Interviewer: A helix-borne tyrosine stands out at this site on ribonuclease VapC, from a Candidatus Saccharibacteria bacterium.

The target sequence is: MMLLDTNAYTAIMLNKPQVVELIKSAHEIMLPIPVIAELKQGFILGSQLQRNEQYFADFLSQQHVIIANPVLETARISADISSYCRKRGRVLSHNDLWIAALAIEHDTRLVTYDRDFMALSDRLGDKLVLLDD

Our starting minibinder, 92 residues long, is: SLLELLEKVLKLMIKALKKMKDNPHLGEYLAVQFERKLGKVKALNASDASDEEKAKQAEELRESIRKQIKFASHYLPEEDAEEVEEEFAKTE

Co-folded model of the target and the binder:
Amino acid sequence: MMLLDTNAYTAIMLNKPQVVELIKSAHEIMLPIPVIAELKQGFILGSQLQRNEQYFADFLSQQHVIIANPVLETARISADISSYCRKRGRVLSHNDLWIAALAIEHDTRLVTYDRDFMALSDRLGDKLVLLDD
Amino acid sequence: SLLELLEKVLKLMIKALKKMKDNPHLGEYLAVQFERKLGKVKALNASDASDEEKAKQAEELRESIRKQIKFASHYLPEEDAEEVEEEFAKTE
Repeated sequence: MMLLDTNAYTAIMLNKPQVVELIKSAHEIMLPIPVIAELKQGFILGSQLQRNEQYFADFLSQQHVIIANPVLETARISADISSYCRKRGRVLSHNDLWIAALAIEHDTRLVTYDRDFMALSDRLGDKLVLLDD
Repeated sequence: SLLELLEKVLKLMIKALKKMKDNPHLGEYLAVQFERKLGKVKALNASDASDEEKAKQAEELRESIRKQIKFASHYLPEEDAEEVEEEFAKTE
């Protein structure tokens, strides 16, 4: 199972080889609600709202694509991660904390282009998949 | 049967996705997803399940395949997408 951040979703839609090769082997793909919120904001601000919304809705409708909803346990994990990062002089954005918390909660690989997640490299280990294409 | 029609649709879709020249990585990814459905269709057809259970599961597979076709059709050439949708319509 793989959990995607916003840029990983966009990279899939742009046919980027690294992320597409990873999800090809995945039985399930997870999209966090914070990521969906960022994507929808980006669609509104862009020039292709209707096309992007249609592609996204159809992507979400597929059986192997699962939405990750925050719950009370997610909030606890998010707080733990925030404390972990602060003790190491590192800060993650609010959305990145929720994304990482959902990845930990579901025991998923976190697939991202955002090097800010290196703040959690020891905590996530090989579950953190950083891409650069 | 529904399962035989679904198998034909899936094979047509996989062939179209594998020959795709635009977005070839997405083509291969999507083909893998349809190959997994083809495996499920074949396993259901070969199973010892009752005719009623097979019919129920075949309809669930049909609905899942419909959604996958809808997404994949965004990336297919228009002629290939129309051919797949025409064949899929025979399952209704």

How do they meet?

Designer: Binder helix 2 runs from the target's Asn15 past Lys24 to His64, while helix 3 covers its Tyr55 through Gln63. All structures and binding effects here are computed, not measured. Residues that change are always the binder's, and the partners they touch are the target's.

Interviewer: The first trial changes glutamine 33 to serine, arginine 36 to proline and phenylalanine 71 to leucine. Gln33 touches His64, Arg36 hydrogen-bonds to the Lys24 and Ala26 backbone, and Phe71 sits against Met13, Asp58, Phe59 and Gln62. Does binding get worse or better?

Designer: Much worse, most likely, with no reliable pose. Proline cannot donate those bonds and may distort the helix, while leucine offers less nonpolar surface.

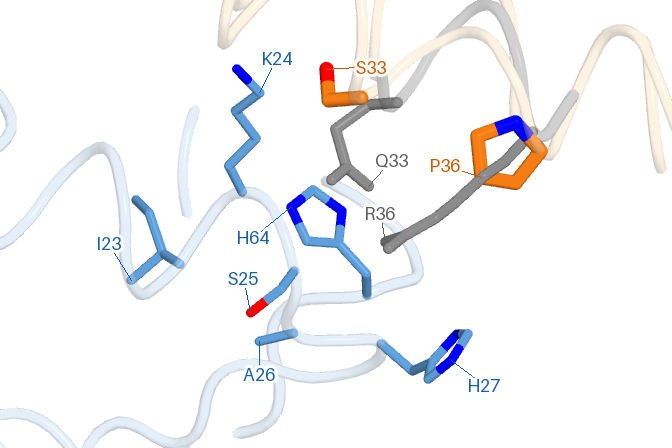
Arginine 36 to proline and glutamine 33 to serine, overlaid on the earlier pose near Lys24, Ala26 and His64, with old side chains gray, new ones orange and target residues blue. Here and below, any dashes link polar atoms that lie close in one sampled model; a bond that most other predictions lack is treated as absent in the text.

Interviewer: His25 and Leu26 bond to Asn15 through backbone, and His74 bonds to Asp58. What happens with histidine 25 to leucine, leucine 26 to tryptophan, arginine 36 to leucine and histidine 74 to leucine?

Designer: Predicted binding gets far weaker, and placement becomes uncertain. Leucines at 36 and 74 cannot make side-chain hydrogen bonds, which may contribute.

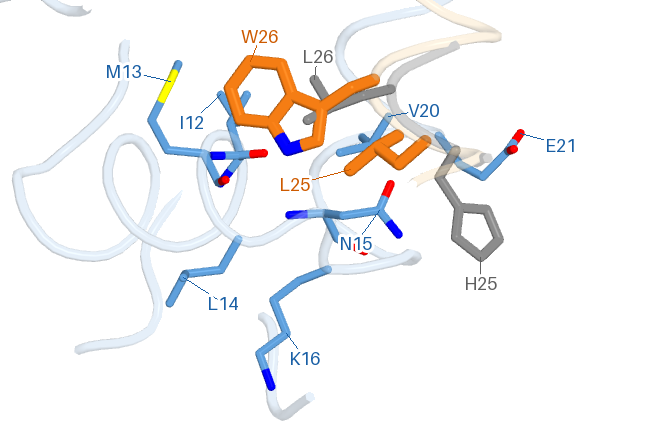
Histidine 25 to leucine and leucine 26 to tryptophan, overlaid on the earlier pose near Asn15 and Val20.

Interviewer: Next come leucine 26 to serine, glutamate 28 to proline, valine 32 to alanine and lysine 37 to tyrosine. Glu28 grazes Lys24, Val32 rests on it, and Lys37 bonds to Gln63. Stronger binder or weaker?

Designer: A far weaker one in the prediction, without a dependable pose. Proline could bend helix 2, and alanine would cover less of Lys24.

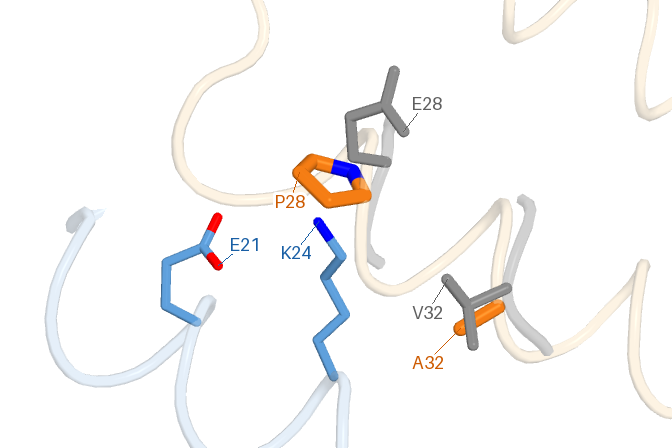
Glutamate 28 to proline and valine 32 to alanine, overlaid on the earlier pose near Glu21 and Lys24.

Interviewer: Pro24 brushes Asn15, while His74 and Tyr75 lie against Tyr55. Could proline 24 to arginine, histidine 74 to arginine and tyrosine 75 to phenylalanine cost some grip?

Designer: Yes, the modelled grip loosens sharply, leaving no clear arrangement. Arginine could pair with Asp58, but perhaps fits beside Tyr55 less well than histidine.

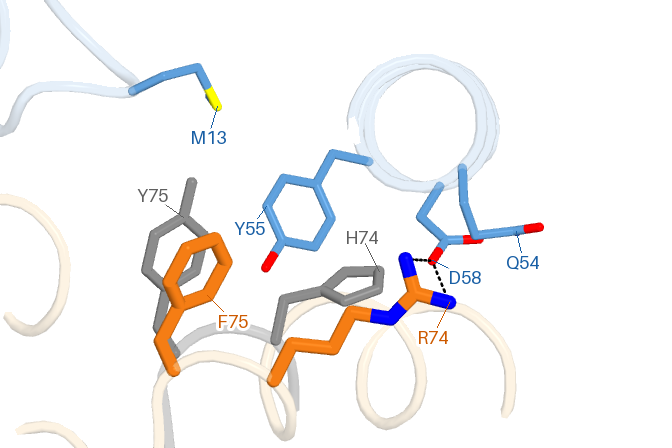
Histidine 74 to arginine and tyrosine 75 to phenylalanine, near Tyr55 and Asp58.

Interviewer: Tyr29 touches Ile23, Lys24 and Ile29 and bonds to His64. Is binding worse or better with tyrosine 29 to asparagine, leucine 26 to phenylalanine, valine 32 to phenylalanine and glutamine 33 to glutamate?

Designer: Far worse, the prediction suggests, and the docking is unresolved. Asparagine is probably too short to bridge those partners.

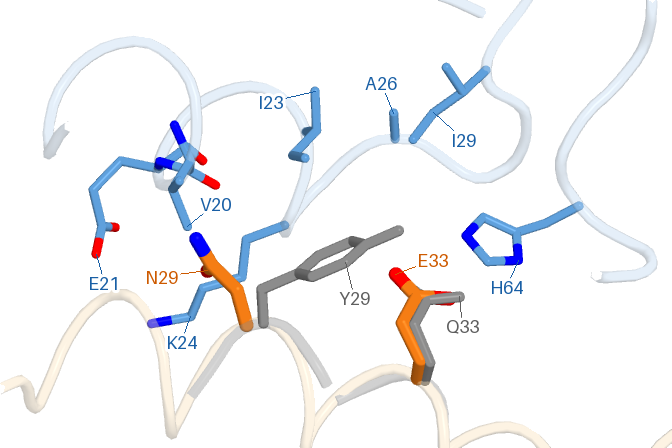
Tyrosine 29 to asparagine and glutamine 33 to glutamate, overlaid on the earlier pose near Ile23 and His64.

Interviewer: His25 also leans on Pro17 and Val20. What happens with histidine 25 to tryptophan, glutamate 28 to leucine, lysine 37 to methionine and tyrosine 75 to phenylalanine?

Designer: Expected binding falls steeply, with no trustworthy pose. Methionine gives up the amine that bonds to Gln63, and tryptophan might crowd Pro17.

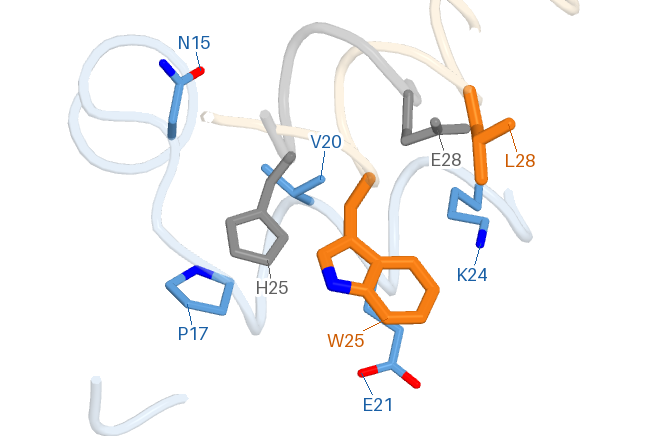
Histidine 25 to tryptophan and glutamate 28 to leucine, near Pro17, Val20 and Lys24.

Interviewer: Lys67 rests on Ser61, and Gln68 skims Gln62. Do lysine 67 to tyrosine, glutamine 68 to arginine and valine 32 to threonine make a stronger binder or a weaker one?

Designer: A much weaker one, as modelled. With the position so uncertain, no contacts explain why.

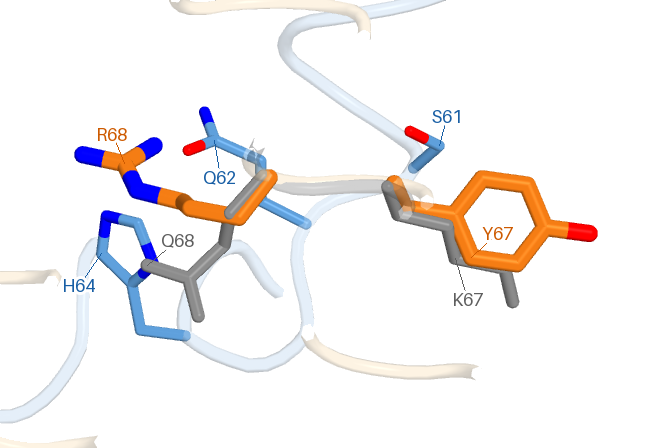
Lysine 67 to tyrosine and glutamine 68 to arginine, overlaid on the earlier pose near Ser61 and Gln62.

Interviewer: Could tyrosine 29 to aspartate, valine 32 to glutamine and glutamine 33 to threonine, all facing Lys24 or His64, cost grip?

Designer: Yes, the predicted grip loosens greatly, and no pose is convincing. Aspartate replaces a ring with a charge beside nonpolar Ile23, probably a poor match.

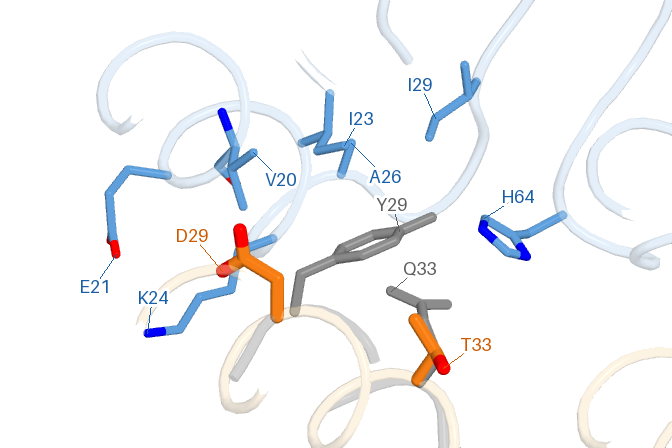
Tyrosine 29 to aspartate and glutamine 33 to threonine, overlaid on the earlier pose near Ile23 and His64.

Interviewer: Now histidine 25 to glutamate, glutamine 33 to valine and lysine 67 to asparagine, facing Asn15, His64 and Ser61 respectively, plus aspartate 48 to glycine, in a loop without steady target contact. Worse or better?

Designer: Much worse, most likely, with no settled pose. Glycine might loosen the binder's fold, but nothing isolates it.

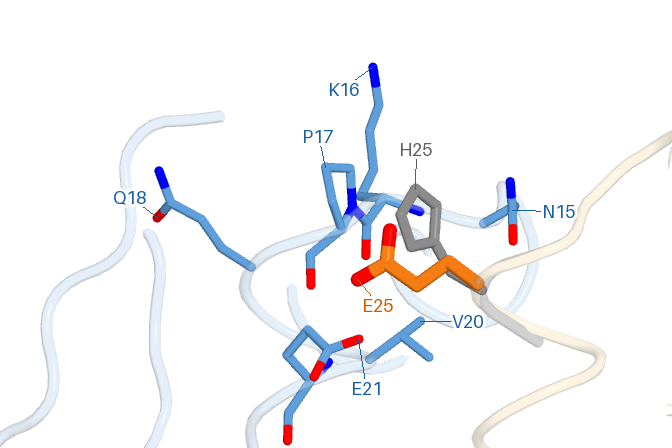
Histidine 25 to glutamate, overlaid on the earlier pose near Asn15, Pro17 and Val20.

Interviewer: What happens with tyrosine 29 to tryptophan and glutamine 33 to histidine, both at His64, plus lysine 67 to tyrosine at Ser61?

Designer: Computed binding weakens markedly, and the placement is unreliable. Tryptophan is aromatic but bulkier, and lacks the hydroxyl that presumably reaches His64.

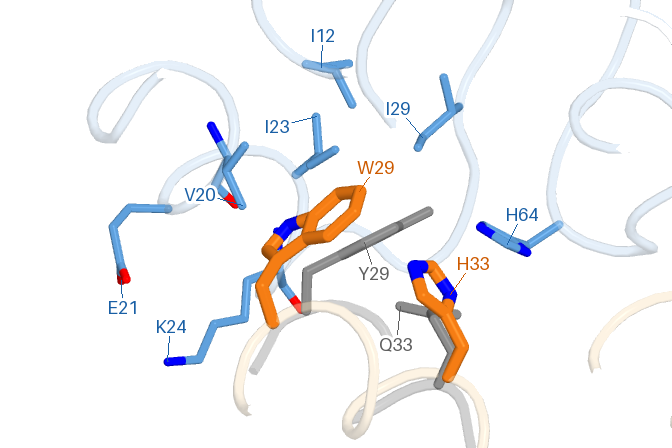
Tyrosine 29 to tryptophan and glutamine 33 to histidine, overlaid on the earlier pose near Ile23 and His64.

Interviewer: Take glutamine 33 to glutamate, lysine 67 to asparagine and tyrosine 75 to phenylalanine, at His64, Ser61 and Tyr55 respectively. Stronger or weaker?

Designer: A far stronger binder by prediction, and now the best design so far. Asn67 adds a hydrogen bond to Ser61's backbone, which may help anchor helix 3. Glu33 and Phe75 keep the old partners, though binder Tyr29 loses target Ile29. Each change has appeared in a losing trial, so the combination seems to matter.

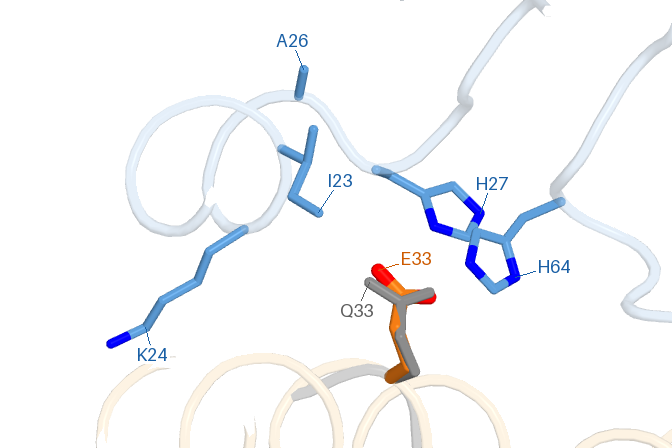
Glutamine 33 to glutamate, near His27 and His64.

Interviewer: From that design, could asparagine 67 to methionine, lysine 70 to asparagine, phenylalanine 71 to methionine and phenylalanine 75 to leucine cost grip? Lys70 touches Asp58, and the rings cover Met13, Phe59 and Tyr55.

Designer: Yes, the expected grip loosens badly, with no credible pose. Removing both rings and the amide at Ser61 probably strips helix 3 of its support.

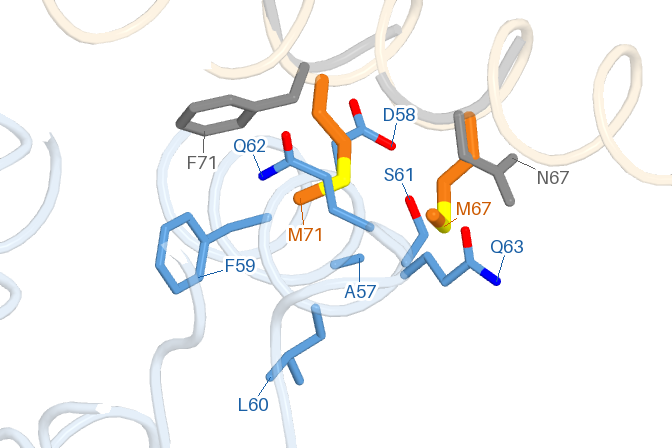
Phenylalanine 71 and asparagine 67 each changed to methionine, overlaid on the earlier pose near Phe59 and Ser61.

Interviewer: Asn23 touches Asn15, and Ser64 bonds to Gln63. Is binding worse or better with asparagine 23 to lysine, proline 24 to glycine, glutamate 33 to leucine and serine 64 to alanine?

Designer: Most likely neither, so these aren't kept. Lys23 gains a bond to Met13's backbone, Ala64 merely touches Gln63, and Leu33 still meets His64. The gained and lost bonds may cancel.

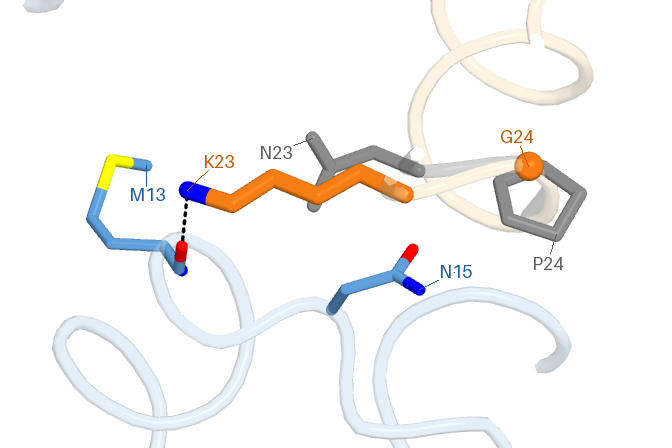
Asparagine 23 to lysine and proline 24 to glycine, near Met13 and Asn15.

Interviewer: What happens with asparagine 23 to methionine and histidine 25 to glutamate, both at Asn15, plus serine 64 to alanine at Gln63?

Designer: Predicted binding gets much weaker, and the pose is doubtful. Ala64 was just tolerated, so disturbing both contact patches together may be the trouble.

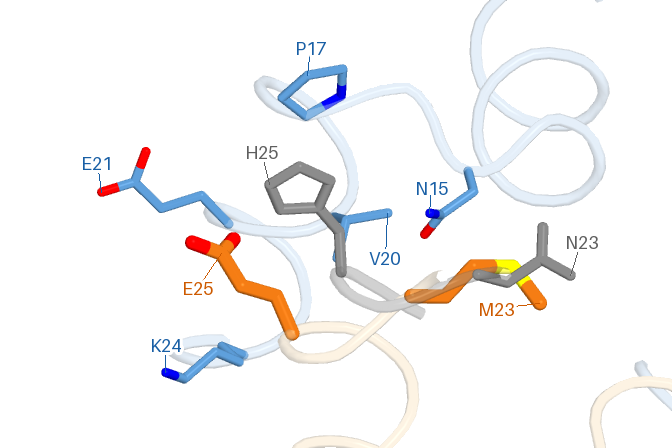
Histidine 25 to glutamate and asparagine 23 to methionine, near Asn15 and Pro17.

Interviewer: Consider glutamate 33 to isoleucine at His64, serine 64 to alanine at Gln63, histidine 74 to asparagine at Tyr55 and Asp58, and alanine 81 to valine, without steady contact. Stronger or weaker?

Designer: Far weaker, as computed, with no firm placement. Asparagine can hydrogen-bond, but may miss having a ring against Tyr55.

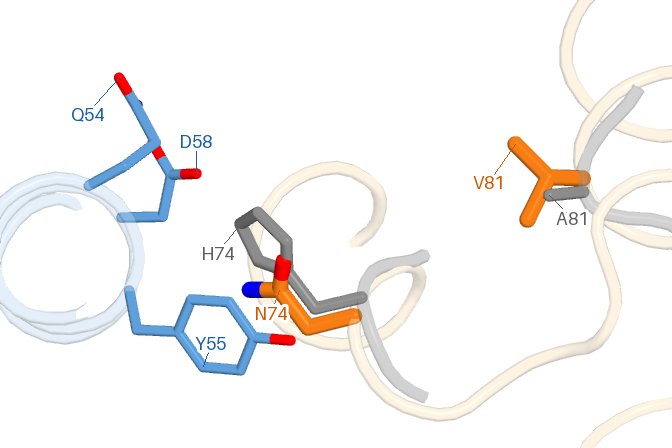
Histidine 74 to asparagine and alanine 81 to valine, overlaid on the earlier pose with Tyr55 and Asp58.

Interviewer: Could histidine 25 to aspartate at Asn15, asparagine 67 to arginine at Ser61, and lysine 11 to proline, which has no steady partner, cost grip?

Designer: Yes, the modelled grip loosens drastically, and the docking is unclear. Proline may break helix 1, and arginine may overshoot Ser61.

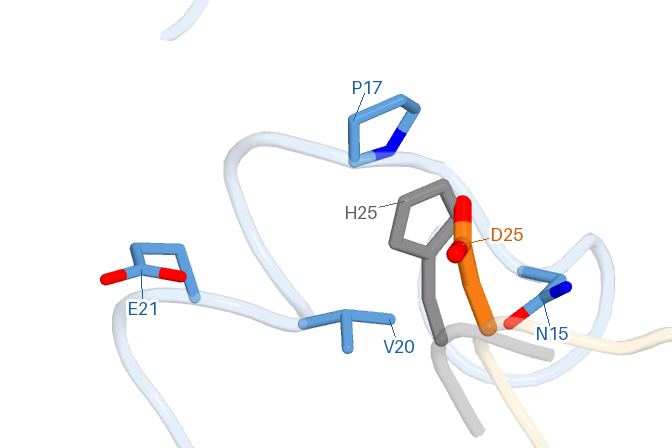
Histidine 25 to aspartate, near Asn15, Pro17 and Val20.

Interviewer: In the best design so far, Arg36 only grazes Lys24, Ser25 and His27. Is binding worse or better with arginine 36 to threonine, histidine 25 to glutamine and histidine 74 to tryptophan?

Designer: Much worse, most likely, again without a dependable pose. Tryptophan may not fit between Tyr55 and Asp58.

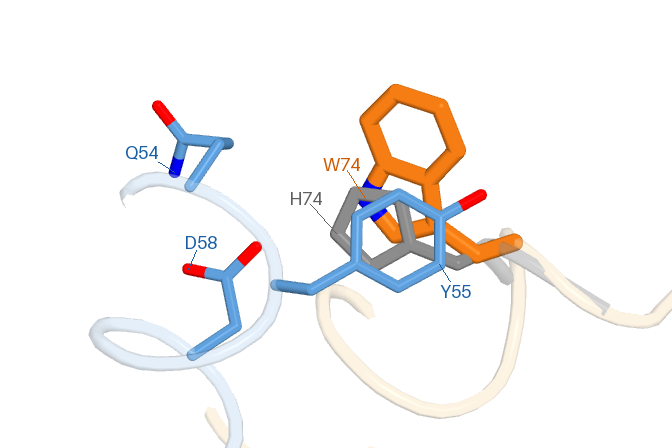
Histidine 74 to tryptophan, overlaid on the earlier pose near Tyr55 and Asp58.

Interviewer: What happens with asparagine 23 to methionine and histidine 25 to glutamate at Asn15, glutamate 33 to valine at His64, and glutamine 68 to glutamate, where Gln62 is just within reach?

Designer: Predicted binding improves, and all four are kept. Met23 touches Asn15, Glu25 bonds to it while covering Pro17 and Val20, and Val33 meets His64. Glu68 now rests against Gln62. The first two changes lost alongside Ala64, so keeping Ser64 or adding the other two probably matters.

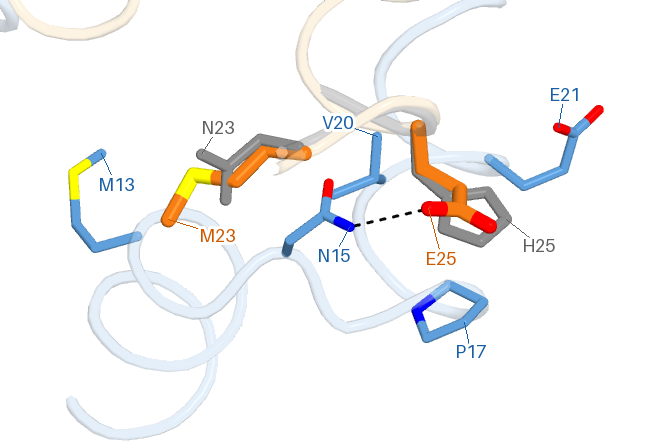
Histidine 25 to glutamate and asparagine 23 to methionine, near Asn15, Pro17 and Val20.

Interviewer: Which design is best overall?

Designer: That last one, predicted to bind far better than the start, with a confidently modelled interface.

Its sequence is: SLLELLEKVLKLMIKALKKMKDMPELGEYLAVVFERKLGKVKALNASDASDEEKAKQAEELRESIRNEIKFASHFLPEEDAEEVEEEFAKTE

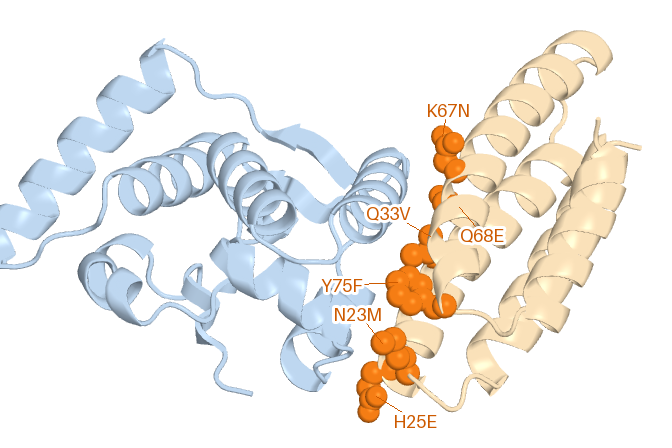
The final complex, with the target pale blue, the binder pale orange and side chains that differ from the start as orange spheres.

Interviewer: So what does this target want?

Designer: The predictions favor aromatic rings on binder helix 3: Phe71 against the target's Met13 and Phe59, and Phe75 and His74 against its Tyr55, with the histidine also bonding to Asp58. On helix 2, they favor Tyr29 spanning the target's Ile23 and His64.

Around these, they favor hydrogen-bonding groups: Glu25 and the Leu26 backbone for the target's Asn15, Arg36 for its Lys24 and Ala26 backbone, Lys37 and Ser64 for its Gln63, and Asn67 for its Ser61 backbone. Binder position 33 accepts polar or nonpolar side chains.

They argue against new prolines within helices and against replacing binder Tyr29, Arg36, Phe71 or His74. Since every trial combines changes, these are preferences of whole designs, and no single residue's contribution is established.